Client: The target is a TFIIB-type zinc ribbon-containing protein from Actinomycetes: MDERHGDGPGRFRDPLVSLYELAAEDIDVVCPRCGHRAINAPRPTKSGPAPAWPRRLTCTSCAYSASWSPRESEGSHWGGPVDPFFRLPLWLRAQCCGGQTLWAFNRTHLDLLQAYVGARLRERGPEPGGMTLVARLPSWVKAAGNRDELLRVIDRLRASID

The starting minibinder is: NDEYELILNFLFNFLLDMLFNYQLDDDKDEEEKKKKEEAKKELIEEMEKEMAEFKAAGPFSSEDIDEFFETLKKEQDDFFAKNQ

Folding the sequences together gives this model.
Amino acid sequence: MDERHGDGPGRFRDPLVSLYELAAEDIDVVCPRCGHRAINAPRPTKSGPAPAWPRRLTCTSCAYSASWSPRESEGSHWGGPVDPFFRLPLWLRAQCCGGQTLWAFNRTHLDLLQAYVGARLRERGPEPGGMTLVARLPSWVKAAGNRDELLRVIDRLRASID
Amino acid sequence: NDEYELILNFLFNFLLDMLFNYQLDDDKDEEEKKKKEEAKKELIEEMEKEMAEFKAAGPFSSEDIDEFFETLKKEQDDFFAKNQ
Repeated sequence: MDERHGDGPGRFRDPLVSLYELAAEDIDVVCPRCGHRAINAPRPTKSGPAPAWPRRLTCTSCAYSASWSPRESEGSHWGGPVDPFFRLPLWLRAQCCGGQTLWAFNRTHLDLLQAYVGARLRERGPEPGGMTLVARLPSWVKAAGNRDELLRVIDRLRASID
Repeated sequence: NDEYELILNFLFNFLLDMLFNYQLDDDKDEEEKKKKEEAKKELIEEMEKEMAEFKAAGPFSSEDIDEFFETLKKEQDDFFAKNQ
């Protein structure tokens, strides 16, 4: 008789958080006036999906602020590590791993990266989504040889938003 | 109405931006890169066709937009799941 039970402690399973969901939360960006951290926050409405909600940008260090709505959209321009609304550089961004760029939208995104990279056992869930964070991770993030450097970089980025 | 049209157009471009900003897995093989770029092109063409059909079906509500957005998200998810 064969019984196979349970996962051990320290397993990471894909929580199926989508990239759409991560981008729809607060996004930490570089303030275009002073270069310090600014927060792109959604303003929920009763109509339309969350990515279409208006956004308010507020700098944490200076008086700069800005508003965004779908009326302000500039079409399909989202190159490099920028936010999809104001198209400003992401705050959570660092060089890593032989010339790669690690980036994240926000703390939730960074927490998921840390959990994935730090786990001793990494499994995809039973129904992996194509746009989940884990499904979209590039191979250099998954590589065991980069684990320690990634964790150090993630810790540094996390400290920058406490 | 005009506000719903703006929302619809933004959401379509948002999905396209997510498609182009997140690369498929790293490919050092030029032949594999070409195949994945062709698959992306096919997905974009299908999404554009569906967008045209949605608009041509007549007036749409906020709930129609929500449902259509979920349909496109699922197609994008399926594409990336198949092209790992």

Consultant: All structures and binding outcomes here are computed predictions, not measurements.

Client: What does the first round's swap, N21->D, do?

Consultant: Predicted affinity is essentially unchanged, so N21 stays. In the binder's first helix, asparagine rests against target W78; the similarly sized aspartate keeps that contact and adds W103. Binder D17 loses its salt bridge to target R87.

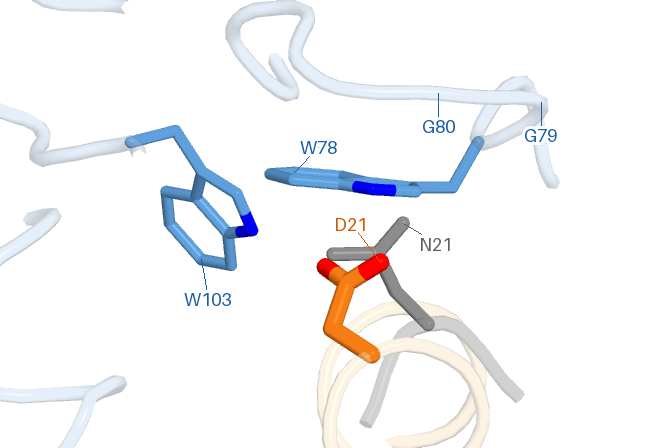
N21->D near target W78 and W103, with the old side chain gray, the new one orange and target residues blue. These views use one predicted model apiece and draw its polar contacts as dashes; a bond that most other predictions lack is treated as absent in the text.

Client: What about L24->K, F80->W and A81->S together?

Consultant: The complex is predicted to be about as stable, and none is kept. In the third helix, tryptophan covers target G130, M131 and R136 as phenylalanine did, and serine adds a hydrogen bond to G130's backbone. The loop lysine leans more on target R136 than leucine did, but nears the like-charged K142, so gains and costs may cancel.

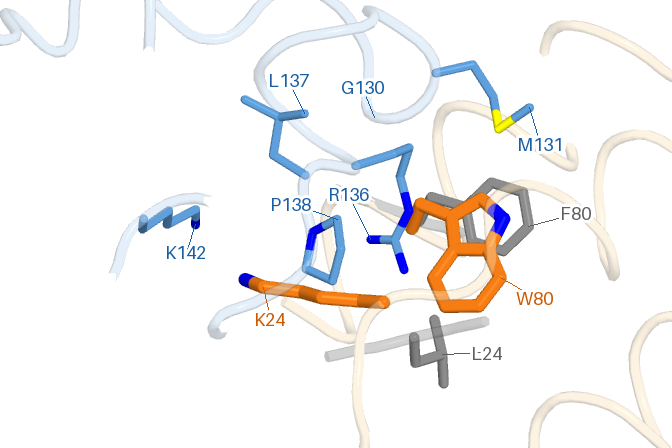
F80->W and L24->K near target G130, M131, R136 and K142.

Client: And D17->Q?

Consultant: It is predicted to destabilize the complex and is dropped. This first-helix aspartate sits against target S76 and W78, hydrogen-bonds to H77's backbone and pairs with R87. Longer, uncharged glutamine only grazes the area, and losing those contacts together probably explains the result.

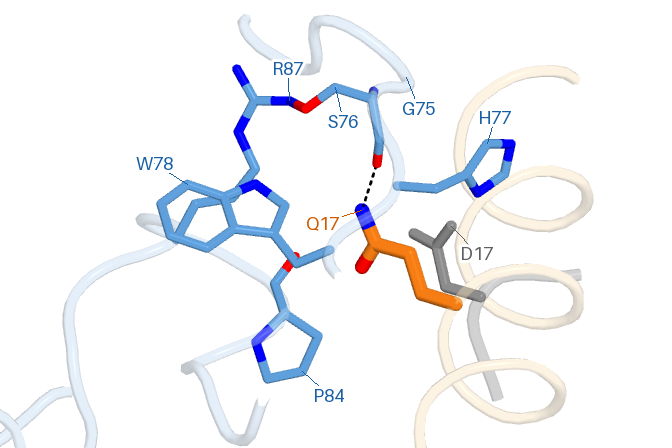
D17->Q near target S76, H77, W78 and R87.

Client: How does L11->M fare?

Consultant: Predicted affinity is lower, so leucine stays. Methionine retains this first-helix position's contacts with target P49 and A52 and adds P51. However, binder F10 loses target P70, and binder D17 loses its hydrogen bond to target H77. The longer chain may shift how the helix sits.

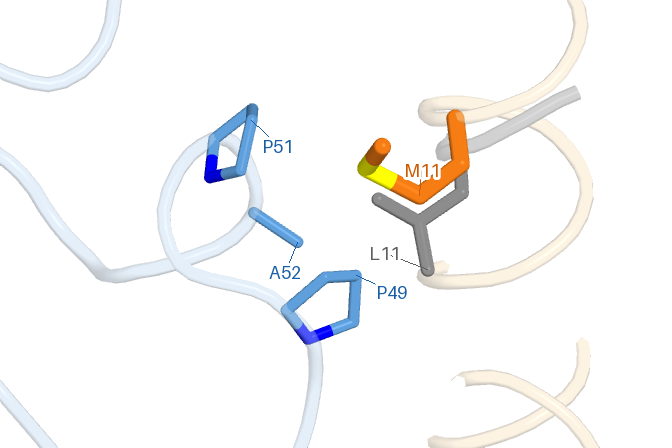
L11->M near target P49, P51 and A52.

Client: What happens with F80->M?

Consultant: This swap is predicted to stabilize the complex, giving a new best design so far. Methionine meets the same target residues as phenylalanine: G130, M131 and R136. Its flexibility may let the binder settle differently, since binder D17, L19 and Y22 gain hydrogen bonds to target W78, R136 and H109, respectively, although D17's salt bridge goes.

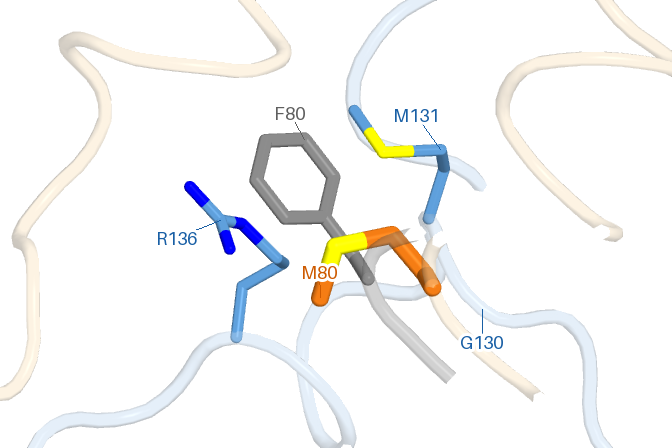
F80->M near target G130, M131 and R136.

Client: Next, I7->L, F10->L and D25->E?

Consultant: Predicted affinity is far lower, and all are discarded. No reliable bound arrangement emerges. Previously, binder I7 touched target P70, binder F10 nestled among target A52, W68, S73 and F85, and the loop's D25 hydrogen-bonded to target S139. Removing the aromatic ring is a plausible cause, but the swaps cannot be separated.

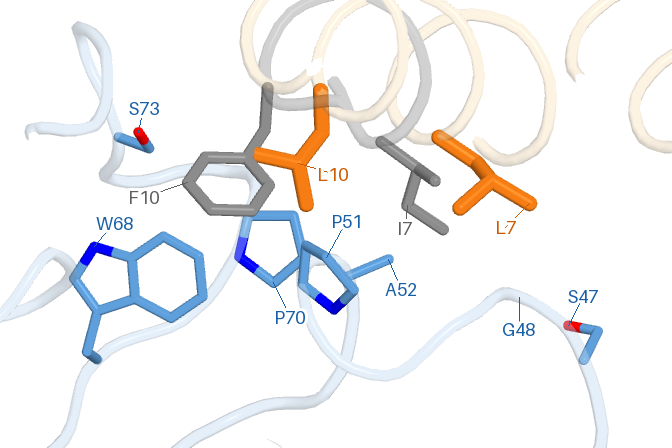
F10->L and I7->L near target A52, W68, P70 and S73.

Client: What of D17->I, M18->W and F20->W?

Consultant: They are predicted to destabilize the complex greatly and are dropped; the binder's placement becomes uncertain. Isoleucine cannot replace aspartate's side-chain hydrogen bonding near target W78, and tryptophan may crowd methionine's spot against target Y20, A23 and W78. Binder F20 had only brushed target R136.

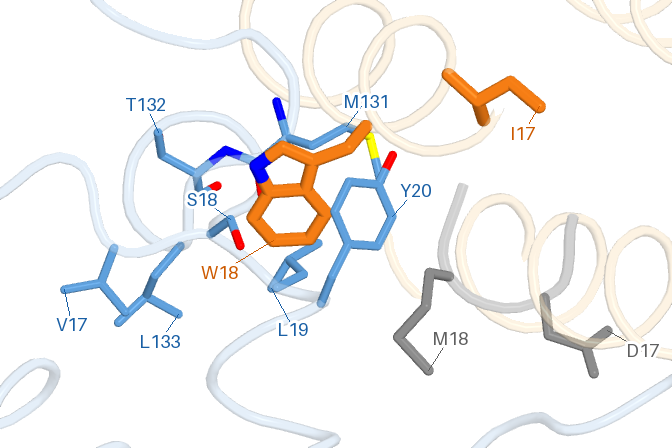
M18->W and D17->I, laid onto the earlier design's pose, near target L19, Y20 and M131.

Client: And F69->Y?

Consultant: Predicted affinity holds level, so phenylalanine remains for now. Its third-helix ring lies on target P49 and P51, whereas tyrosine keeps only P49. Binder D17 regains its salt bridge while binder D25 loses target S139, possibly an even trade.

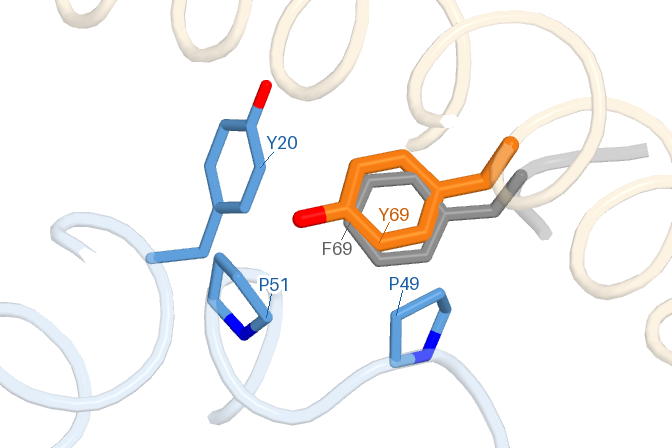
F69->Y near target P49 and P51.

Client: How about E3->I, L19->E and D77->I?

Consultant: A large drop in predicted affinity rules these out, and the new contacts cannot be trusted. The swaps remove binder E3's salt bridge to target R71 and binder D77's hydrogen bond to target M131's backbone. They also put a charge where binder L19 met that greasy methionine. Any of these could contribute.

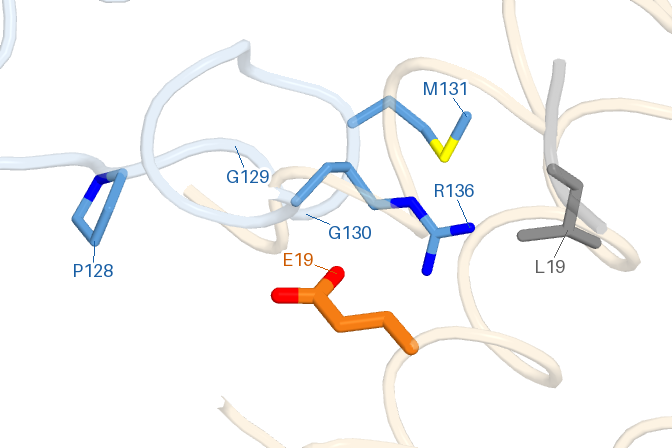
L19->E, laid onto the earlier design's pose, near target M131 and R136.

Client: What do L6->A, F69->Y and A81->K give?

Consultant: Predicted affinity is higher, and all three join M80 in the best design so far. In the first helix, small alanine touches target P70 as well as leucine's partner R71, perhaps allowing a closer approach. Lysine reaches target G129, where alanine only skimmed G130. Tyrosine again keeps P49 but loses P51. It made no difference alone, so the gain presumably involves the other swaps or the combination.

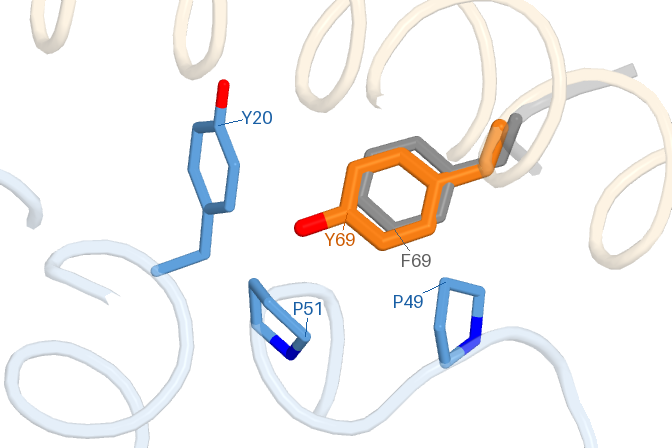
F69->Y near target Y20, P49 and P51.

Client: Then N13->K, Y22->F and E38->A?

Consultant: Predicted stability hardly moves, and none is adopted. Lysine meets target G75 just as asparagine did, and position 38, in the second helix, makes no lasting target contact either way. The loop phenylalanine keeps target L19, W103 and R136, exchanging F105 for W78 and M131. The ring may matter more here than tyrosine's hydroxyl.

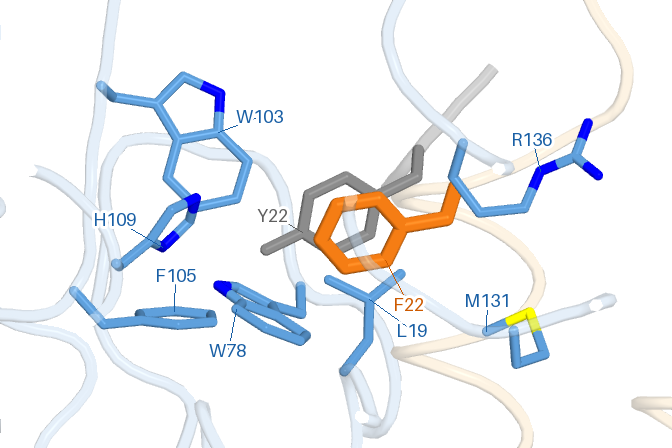
Y22->F near target L19, W78, W103, F105 and R136.

Client: What about N13->T, N21->V and Q76->T?

Consultant: These are predicted to destabilize the complex severely, so they go. No dependable binding geometry is found. The asparagines touched target G75 and W78, and the glutamine hydrogen-bonded to target Y20. Threonine may be too short for that bond, and all three replacements branch near the backbone, which helices tend to disfavor.

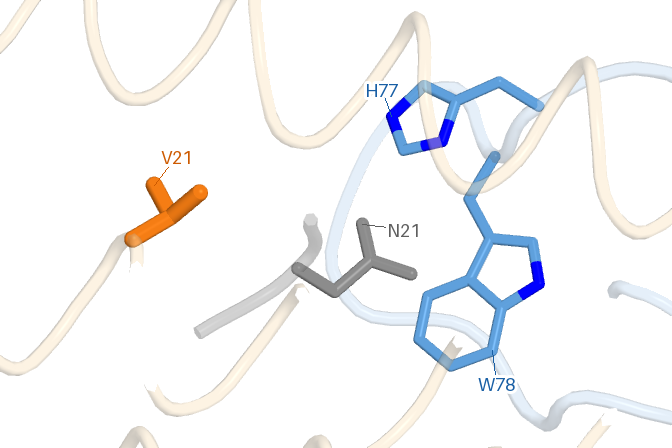
N21->V, laid onto the earlier design's pose, near target H77 and W78.

Client: And F10->Y, K73->M and D77->F?

Consultant: The trio has much lower predicted affinity and is set aside. Tyrosine keeps most of phenylalanine's neighbors but trades target F85 for P51. Methionine retains lysine's contact with target Y20 and adds M131. At binder position 77, phenylalanine touches M131 but cannot make aspartate's hydrogen bonds to the backbone of target G130 and M131. That loss is a reasonable suspect, though not isolated.

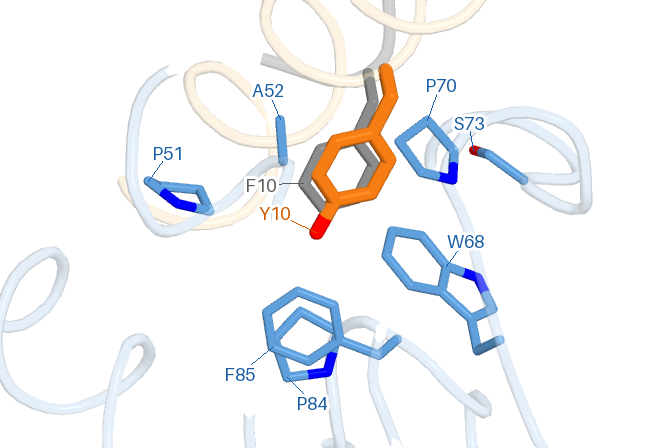
F10->Y near target P51, A52, W68 and F85.

Client: How do I7->V, D26->M and K73->Y turn out?

Consultant: Strong destabilization is predicted, so none is retained. Shorter valine keeps target P70 but loses isoleucine's contacts with S47 and A52. In the binder's loop, methionine gives up aspartate's hydrogen bonds to target S139. Tyrosine adds target M131 to lysine's Y20 contact, which apparently does not compensate.

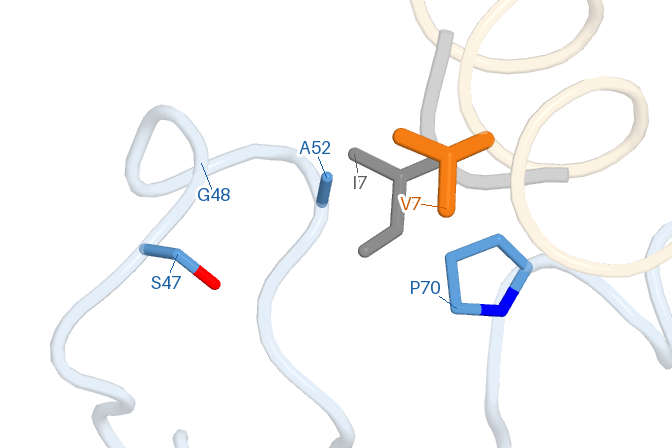
I7->V near target S47, A52 and P70.

Client: What does N21->A do?

Consultant: It leaves predicted affinity about the same, and N21 stays. Alanine still touches target W78 and adds W103, while binder Y22 gains a hydrogen bond to target H109. As with aspartate earlier, this suggests the amide is dispensable.

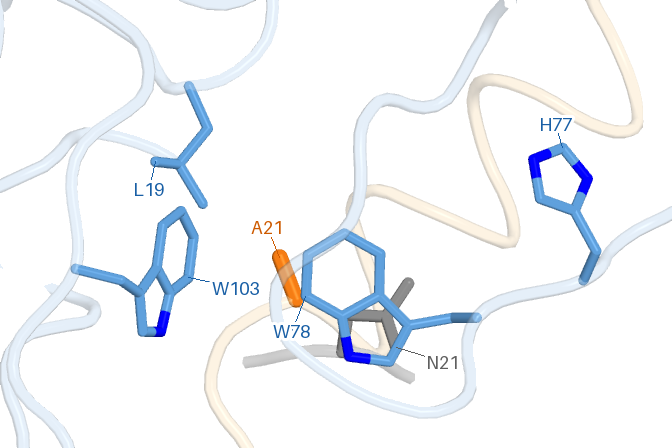
N21->A near target W78 and W103.

Client: And L11->T, F20->H and D77->N?

Consultant: No real change in stability is predicted, and they are not kept. Threonine holds target P49 but loses A52, and neither residue at position 20 steadily contacts the target. Asparagine preserves aspartate's hydrogen bond to target M131's backbone, though not G130's, hinting that polarity matters more than charge here.

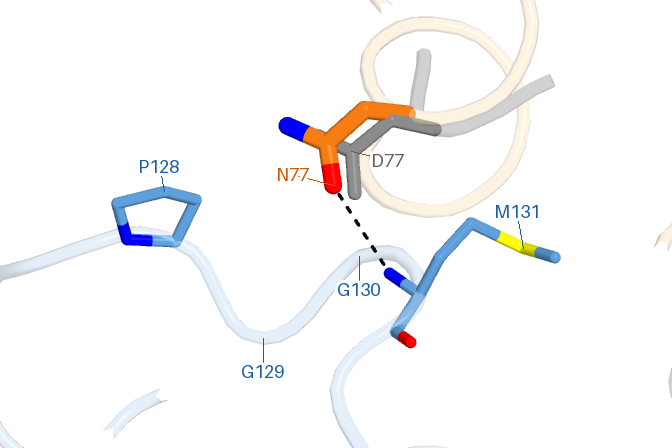
D77->N near target G129, G130 and M131.

Client: Which design is best overall, and what does this target want?

Consultant: The one carrying L6->A, F69->Y, F80->M and A81->K, with far higher predicted affinity than the start: NDEYEAILNFLFNFLLDMLFNYQLDDDKDEEEKKKKEEAKKELIEEMEKEMAEFKAAGPFSSEDIDEFYETLKKEQDDFMKKNQ

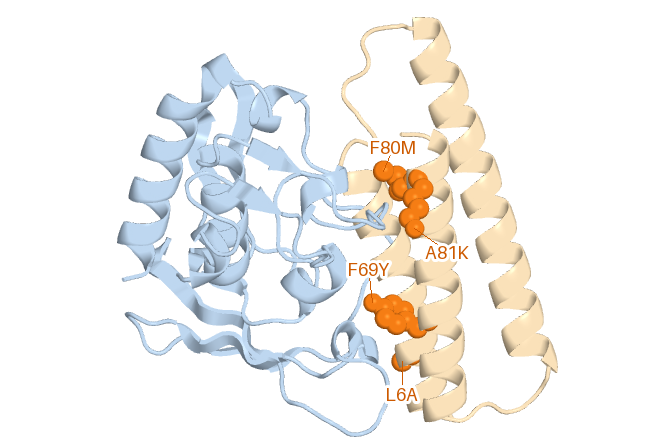
The final complex, target pale blue and binder pale orange, with side chains that differ from the start as orange spheres.

Consultant: The predictions favor a hydrophobic face on the binder's first helix: I7, F10 and L11 around target A52, and F14, L15 and M18 against target Y20. The loop after it suits an aromatic ring at 22, near target W103. On the third helix, flexible methionine is preferred to aromatic rings at 80, beside target M131 and R136. Alanine at 6 and lysine at 81 are supported only as part of a combination.

Polar anchors appear to complete the fit: binder D17 near target R87, D26 at target S139, Q76 at target Y20, and aspartate or asparagine at 77 against target M131's backbone. Binder position 21 accepts alanine or aspartate, and 69 either phenylalanine or tyrosine.

The predictions argue against glutamine at 17 and methionine at 11. Replacing F10, or making the polar anchors hydrophobic, also looks risky, although that evidence comes only from combined swaps.